# Designing an antibody against TusA

TusA is a small bacterial sulfurtransferase. The site addressed here combines a largely hydrophobic loop, the helix that follows it and nearby acidic residues.

Target sequence: MKIDQTIDIEKEHRSMKIDQTIDCIGVFCPMPIIKTKLALDVMKSGEVLEILADDAGFEKDLPAWCSSSGEKFIEIKKEGSTIKGYVMKK

Starting antibody Fv: VH: EVQLVQSGAEVKKPGESLKISCKGSGYSFASYAIGWVRQMPGKGLEWMGIISPELGLKRYSPSFQGQVTISADKSISTAYLQWSSLKASDTAMYYCARIGVTLDDFDTIHYWGQGTLVTVSS VL: QSVLTQPPSVSGAPGQRVTISCTGSSSNIGKYEVFHWYQQLPGTAPKLLIYGNNKRPSGVPDRFSGSKSGTSASLAITGLQSEDEADYYCQSDGSKEGAYVFGGGTKLTVL

Backbone model:
């Protein structure tokens, strides 16, 4: 079965291109979101931030914060106990 | 100079409400998380919870969830710890603390308030 | 109950070296990556002594040092002085409950 790459090129491009990664493993609410905001504050518009976290609240807090702050939430991926968040700097 | 100044000692009876305060000065209050720590007489330090005034996010330690309310008023640079109904077991020293947010001091507790002694007895 | 275990007390004579251990619970393996240490002199608020496993804030003498091995941390005090008599707490950014955790505290007595 072939994958239609033309339907979601922008999302696929964002997923493949990480401009910055921050490590929030062992960091708990609200600190992962504070660290995310600080990282985005020094990034350029259109750059993608990856956040590694293991606080269960992060999965809910990141999209909610992106909605209220205007930063573009891309997705959450879970790999074992790690929650990987992806945000594009507006 | 960064300072955290807490409200004065309290002597209360079981069942009474109480709200103690922690006023931050010398820094951008809203930008830093404020934590609360309990120390019962002769005992160790216990983490109670944390709030980001800017983000409006807070987290309670499981032992304190539903037992206290943590809040902040960023317009007057003040964090609060509040009980709706005090118990004798709430007798303790309570500290506020500012959590580091910069690359170098992230997640550290550099600045502590002087403490507020709460005594709850009949 | 603390998930960070410290000895309840340690002692030493003036000029000696003492160490204070801080061991993470096995149920929290992988969460104890960064440790901090606090000194609490009698009747005072805690004071940051060591952060980021081994860094000293300005004003803390270099006879205080910290180290980490796996899920355990150690505070070392050399050239022990009478004013070092205090309670010492470790703190980690890891916890199974998703909150900051203090060790149970260690009372240092200077003989």
């Amino acid at each position: 079965m072939k994958i239609d790459q033309t339907i979601d090129i922008e999302k696929e491009h964002r997923s493949m291109k990480i401009d910055q990664t921050i490590d929030c493993i062992g960091v708990f609410c609200p600190m992962p979101i504070i660290k995310t905001k600080l990282a985005l504050d020094v990034m350029k518009s259109g750059e993608v931030l990856e956040i590694l976290a293991d606080d269960a609240g992060f999965e809910k807090d990141l999209p909610a914060w992106c909605s209220s702050s205007g930063e573009k939430f891309i997705e959450i991926k879970k790999e074992g106990s790690t929650i990987k968040g992806y945000v594009m700097k507006k | 100079e960064v300072q955290l100044v807490q409200s004065g000692a309290e002597v209360k009876k079981p069942g009474e409400s109480l709200k103690i305060s922690c006023k931050g000065s010398g820094y951008s209050f809203a930008s830093y998380a404020i934590g609360w720590v309990r120390q019962m007489p002769g005992k160790g330090l216990e983490w109670m919870g944390i709030i980001s005034p800017e983000l409006g996010l807070k987290r309670y330690s499981p032992s304190f969830q539903g037992q206290v309310t943590i809040s902040a008023d960023k317009s007057i640079s003040t964090a609060y710890l509040q009980w709706s109904s005090l118990k004798a077991s709430d007798t303790a020293m309570y500290y506020c603390a500012r959590i580091g947010v910069t690359l170098d001091d992230f997640d550290t507790i550099h600045y502590w308030g002087q403490g507020t002694l709460v005594t709850v007895s009949s | 109950q603390s998930v960070l275990t410290q000895p309840p007390s340690v002692s030493g004579a003036p000029g000696q070296r003492v160490t204070i251990s801080c061991t993470g619970s096995s149920s929290n393996i992988g969460k104890y990556e960064v440790f901090h240490w606090y000194q609490q002199l009698p009747g005072t608020a805690p004071k940051l002594l060591i952060y980021g496993n081994n860094k000293r804030p300005s004003g803390v003498p270099d006879r205080f040092s910290g180290s980490k091995s796996g899920t355990s941390a150690s505070l070392a005090i050399t050239g022990l002085q009478s004013e070092d008599e205090a309670d010492y707490y470790c703190q980690s950014d890891g916890s199974k409950e998703g909150a900051y955790v203090f060790g149970g505290g260690t009372k240092l007595t200077v003989l």

Heavy and light chain residues carry the prefixes H: and L:, while target residues have none. Numbering is sequential along each chain. All structures and binding changes come from a computational model's assessment of each variant, not from measurement. Each round mutates the template, the best design so far, and is compared with it.

## The heavy chain loops

Round 1. What does H:S52D do in CDR-H2?

Result: It is predicted to diminish binding sharply. H:Ser52 rests against Pro30, and the variant has no reliable pose. Burying a charge beside the nonpolar proline ring is probably costly.

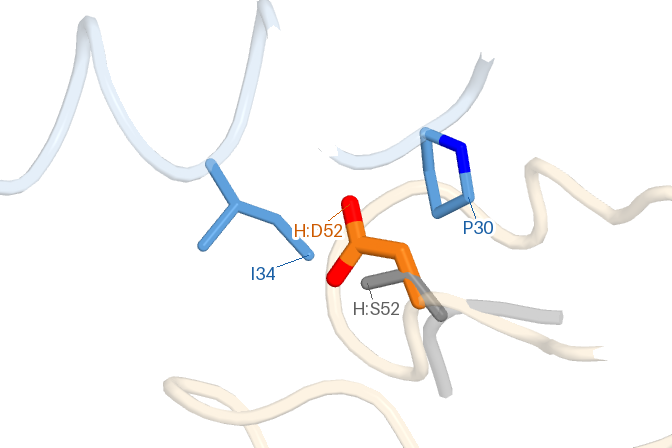
H:S52D beside Pro30 and Ile34, with the old side chain gray, the new one orange and target residues blue. Throughout, dashed lines are the polar contacts of just the one model drawn; only those that persist from model to model count as bonds in the text.

Round 2. How does H:G100V fare in CDR-H3?

Result: Predicted affinity decreases steeply. H:Gly100 only grazes Met31, yet with valine the antibody cannot be placed confidently. The loop may need glycine's small size or backbone freedom.

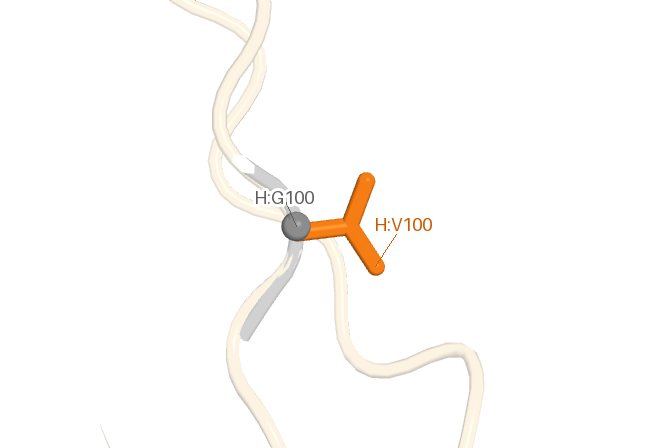
H:G100V, laid onto the template's pose.

Round 3. What follows from H:E54V/H:D107T/L:A99Y, in CDR-H2, CDR-H3 and CDR-L3?

Result: The trio comes out far behind in the prediction. In the template, H:Glu54 forms a salt bridge with Lys37, H:Asp107 brushes Val27 and Met31, and L:Ala99 brushes Phe28. Losing the charge pair may matter, but the variant's pose is uncertain and no mutation can be singled out.

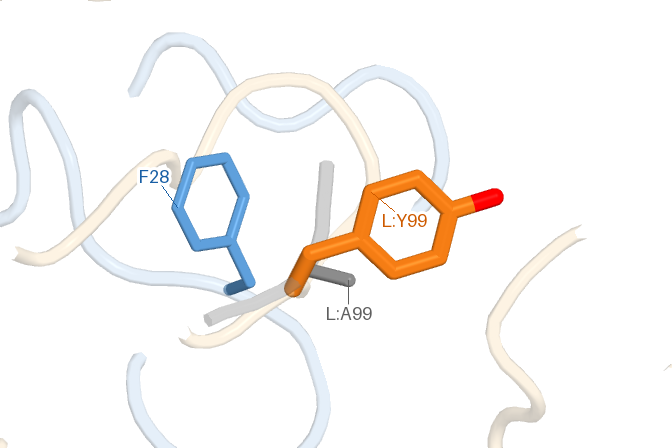
L:A99Y near Phe28, on the template's pose.

Round 4. What about an aromatic ring in CDR-H3, with H:G100Y?

Result: It is expected to hurt badly. Glycine's light touch on Met31 gives way to an unresolved interface. Tyrosine and valine both add bulk and restrict the backbone, suggesting a shared cause.

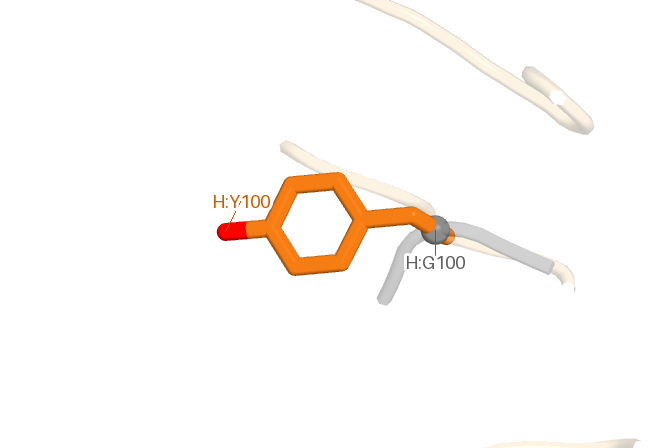
H:G100Y, superimposed on the template's pose.

## The interface margins and the Pro30 contact

Round 5. How does H:S31R/L:Y32G/L:A99T affect binding?

Result: The combination is predicted to boost binding and becomes the template. The first two positions, in CDR-H1 and CDR-L1, make no lasting target contact before or after, and L:Thr99 skims Phe28 as alanine does. The contacts do not explain the gain or show which mutation supplies it.

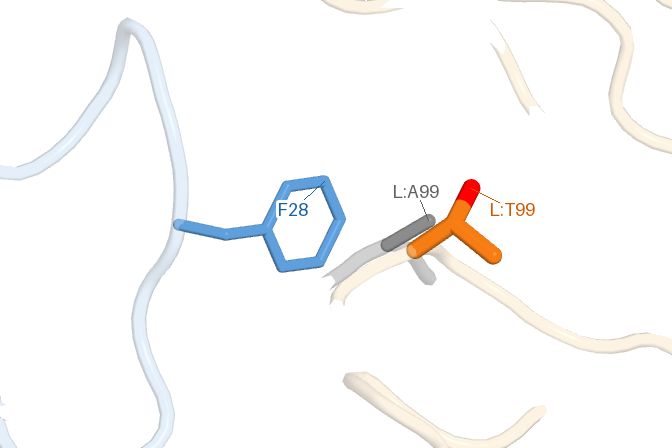
L:A99T beside Phe28.

Round 6. What does H:S52D do in this new background?

Result: Predicted affinity again decreases greatly. Serine still lies against Pro30, while aspartate leaves no dependable pose, which points to a local mismatch.

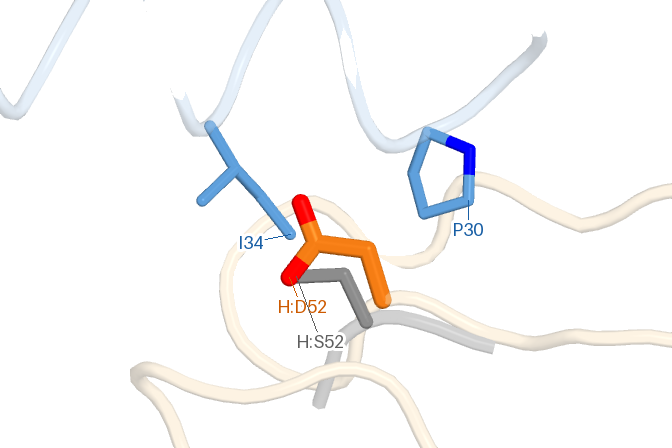
H:S52D near Pro30 and Ile34, on the template's pose.

Round 7. How does the uncharged H:S52M compare?

Result: It is expected to reduce affinity severely. With methionine replacing the serine against Pro30, the model finds no convincing arrangement. Since a nonpolar residue also fares poorly, size probably matters here.

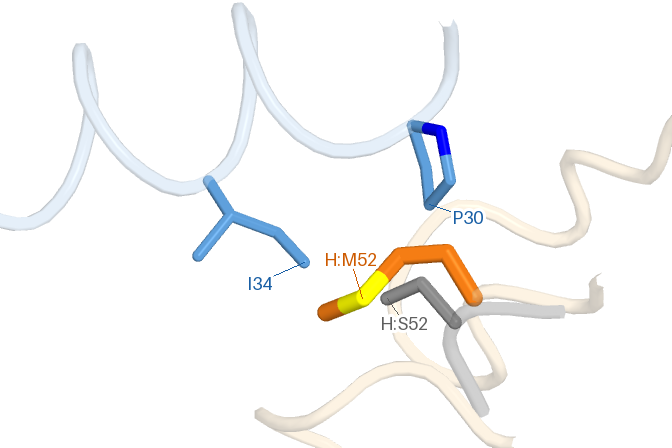
H:S52M near Pro30 and Ile34, on the template's pose.

Round 8. What happens with L:E33L in CDR-L1?

Result: Predicted affinity increases, and the mutation joins the template. Neither glutamate nor leucine holds a steady contact with TusA, but L:Asp93 in CDR-L3 now packs against Phe28. The effect may be indirect, through how the light chain loops settle.

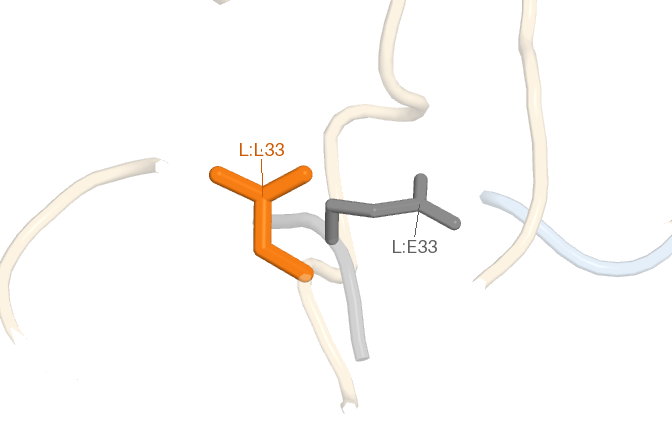
L:E33L, with no target residue close enough to draw.

## CDR-H2 and its neighbours

Round 9. What is the effect of H:R59W in CDR-H2?

Result: It is predicted to diminish binding strongly. H:Arg59 lies along Cys29 and forms a salt bridge with Asp55, whereas tryptophan merely grazes Cys29. The antibody shifts and L:Asp93 loses its packing with Phe28, suggesting that the charge pair helps fix the orientation.

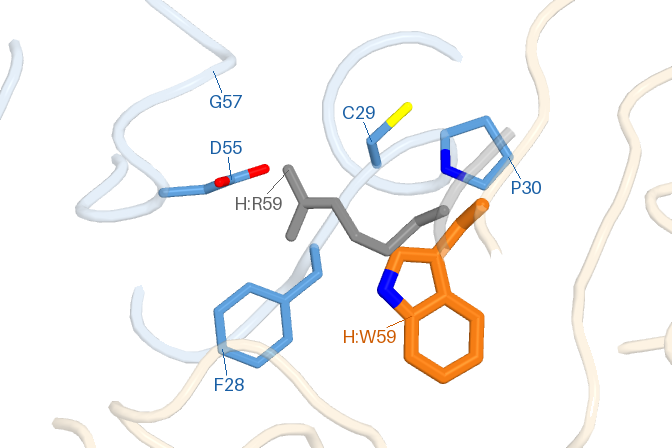
H:R59W among Phe28, Cys29, Pro30, Asp55 and Gly57.

Round 10. And H:K58F, one position earlier?

Result: Predicted affinity is essentially unchanged, so the template stays. Lysine and phenylalanine both just reach Cys29, and this marginal role may explain the tolerance. The packing of L:Asp93 on Phe28 disappears without evident cost.

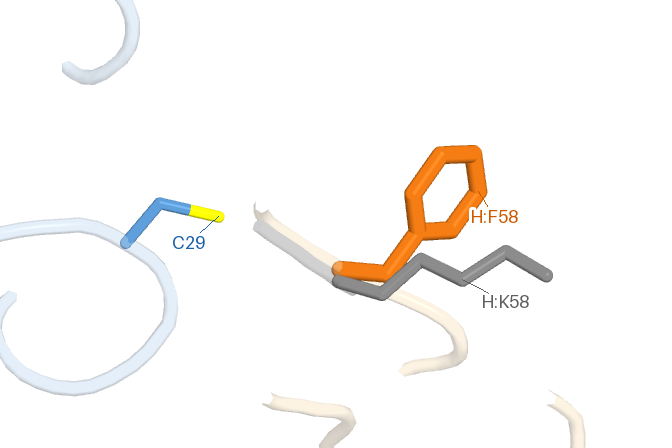
H:K58F beside Cys29.

Round 11. What does the charge reversal H:E54R do?

Result: It comes out far behind in the prediction. H:Glu54 touches Lys37 only lightly in this template, though the two form a salt bridge in the starting design. Arginine yields no trustworthy pose, plausibly because it repels the lysine.

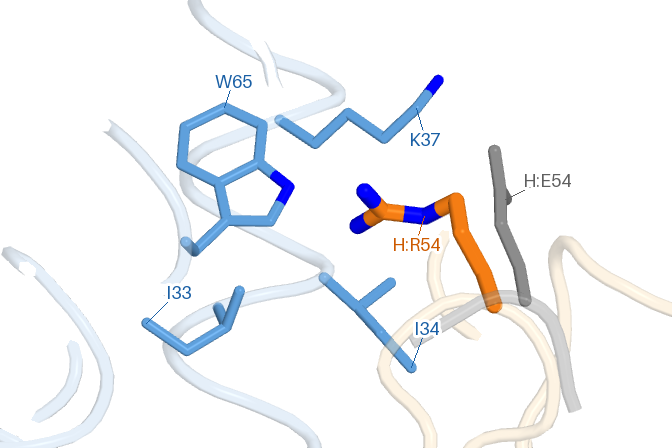
H:E54R near Ile33, Ile34, Lys37 and Trp65, on the template's pose.

Round 12. How does H:K58Y/H:R59L/H:F106W fare?

Result: It is expected to hurt greatly. The mutations alter a marginal Cys29 contact, remove the partner of Asp55 and enlarge H:Phe106, the CDR-H3 residue nestled among Val27, Met31 and Lys35. No clear pose emerges, and either lost charge or crowding could be responsible.

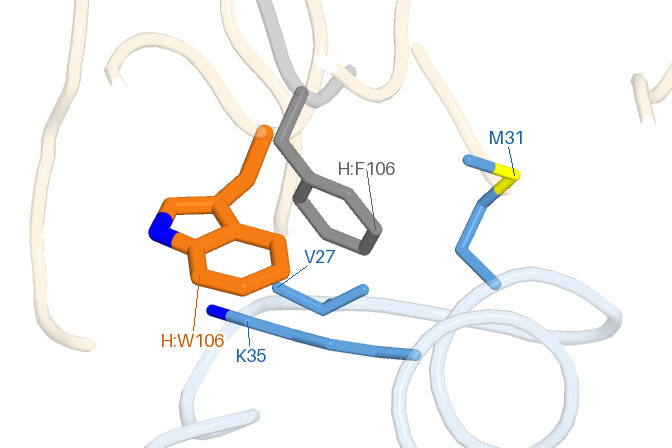
H:F106W among Val27, Met31 and Lys35, on the template's pose.

Round 13. What comes of H:R59F/H:G100L/L:Y100F?

Result: Predicted affinity decreases sharply. H:Phe59 keeps the Cys29 contact without the salt bridge, H:Leu100 has no steady contact, and L:Phe100 in CDR-L3 presses on Met31, which tyrosine only brushes.

The antibody shifts, bringing H:Ser52 onto Ile34, H:Leu55 onto Trp65 and H:Val101 onto Met31. Meanwhile H:Leu57 loses its packing with Asp61, H:Ile99 with Met31 and H:Phe106 with Val27. The new hydrophobic contacts apparently cannot repay the losses.

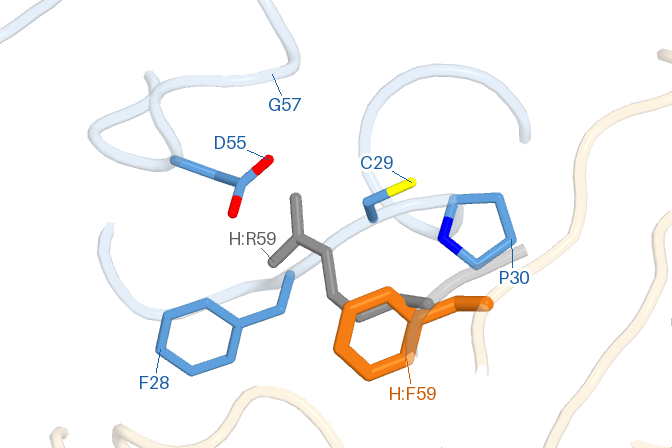
H:R59F among Phe28, Cys29, Pro30, Asp55 and Gly57.

Round 14. What about H:S52A/H:L57N/H:R59L, all in CDR-H2?

Result: The set is expected to reduce affinity greatly. It removes the serine hydroxyl beside Pro30, breaks the Asp55 salt bridge and puts a polar amide where H:Leu57 meets Pro30, Ile33 and Asp61. The pose is uncertain, and these effects cannot be separated.

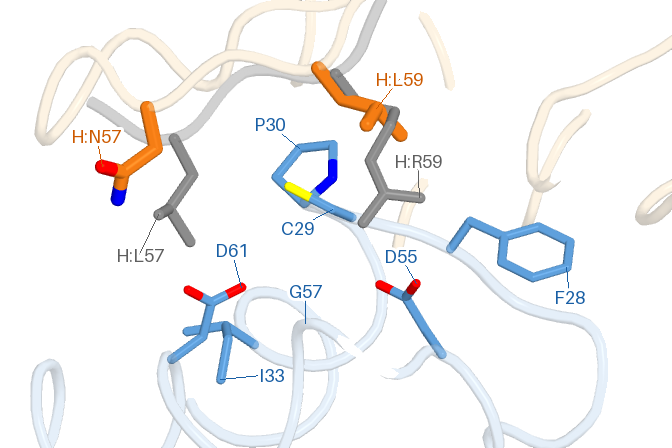
H:L57N/H:R59L near Cys29, Pro30, Ile33, Asp55 and Asp61, on the template's pose.

Round 15. How does H:S52M behave with L:Leu33 present?

Result: It again comes out far behind in the prediction. This time a pose forms, with methionine reaching beyond Pro30 to Ile33 and Ile34. However, H:Leu55 trades Ile33 for Trp65, and L:Asp93 no longer packs against Phe28. The longer side chain seems to gain contacts by disturbing others.

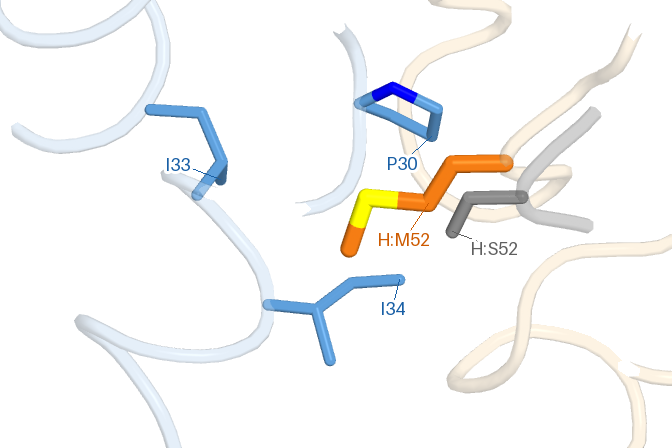
H:S52M beside Pro30, Ile33 and Ile34.

Round 16. What does H:S52K/H:L57V/H:V101A do?

Result: It is predicted to diminish binding severely. A long, charged residue arrives beside Pro30, while two hydrophobic ones shrink: H:Leu57, and H:Val101, which covers Ile34 and Leu38 from CDR-H3. Crowding and lost packing may both contribute, but there is no reliable pose to check.

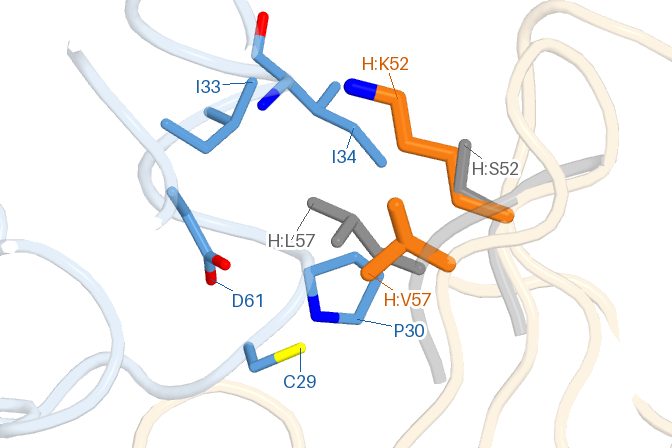
H:S52K/H:L57V near Cys29, Pro30, Ile33, Ile34 and Asp61, on the template's pose.

## CDR-L3 and the Phe28 loop

Round 17. What is the effect of L:T99W?

Result: It is expected to hurt substantially. Tryptophan, like threonine, only skims Phe28, and the packing of L:Asp93 on that ring is lost. That loss alone seems harmless in round 10, so the contacts do not fully explain the drop. Bulk may be the cause, consistent with the tyrosine variant in round 3.

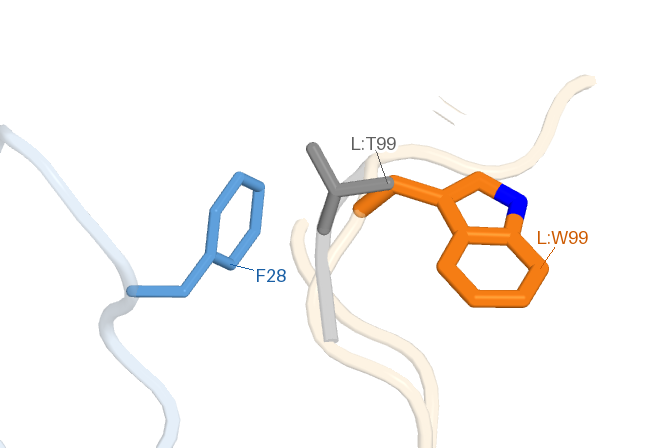
L:T99W beside Phe28.

Round 18. How does L:D93N fare?

Result: It is expected to enhance affinity and is carried forward. Asparagine keeps the Phe28 packing and adds a hydrogen bond to the Gly26 backbone. Its amide can donate a hydrogen bond where a charged aspartate cannot, which probably explains the gain, even though H:Val101 loses its packing with Ile34.

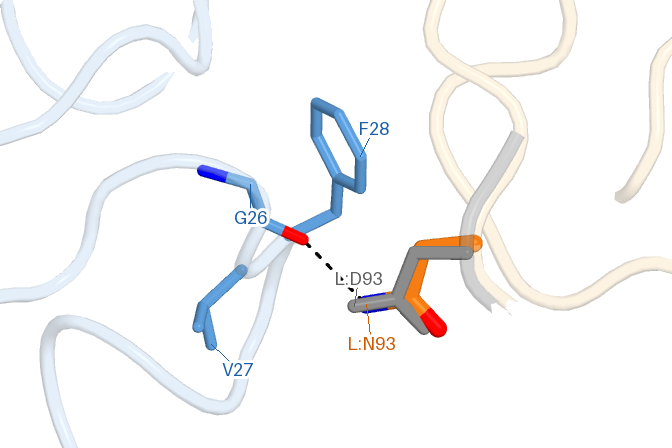
L:D93N beside Gly26, Val27 and Phe28.

## The whole interface

The best design carries H:S31R/L:Y32G/L:E33L/L:D93N/L:A99T. It comes out far ahead of the start in the prediction, with a confidently modelled interface.

Final sequence: VH: EVQLVQSGAEVKKPGESLKISCKGSGYSFARYAIGWVRQMPGKGLEWMGIISPELGLKRYSPSFQGQVTISADKSISTAYLQWSSLKASDTAMYYCARIGVTLDDFDTIHYWGQGTLVTVSS VL: QSVLTQPPSVSGAPGQRVTISCTGSSSNIGKGLVFHWYQQLPGTAPKLLIYGNNKRPSGVPDRFSGSKSGTSASLAITGLQSEDEADYYCQSNGSKEGTYVFGGGTKLTVL

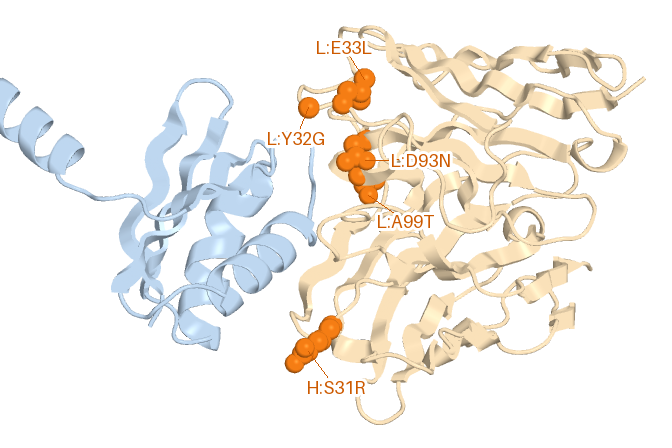
The final complex, with TusA pale blue, the antibody pale orange and side chains that differ from the start as orange spheres.

The predictions favor a hydrophobic centre supplied by the heavy chain. H:Ile50 and H:Leu57 meet Pro30, H:Leu55 covers Ile33 and Ile34, and H:Ile99 and H:Phe106 meet Met31. Complementary charges flank it, with H:Glu54 facing Lys37 and H:Arg59 facing Asp55.

On the light chain, where L:Lys31 rests against Ile25, they favor a neutral hydrogen bond donor, L:Asn93, beside Gly26 and Phe28. They also prefer L:Leu33 to glutamate, just outside the contact surface.

Finally, the predictions favor keeping H:Ser52, H:Gly100 and L:Thr99 small. They argue against adding bulk at these positions, placing a charge at H:Ser52 or giving up either salt bridge.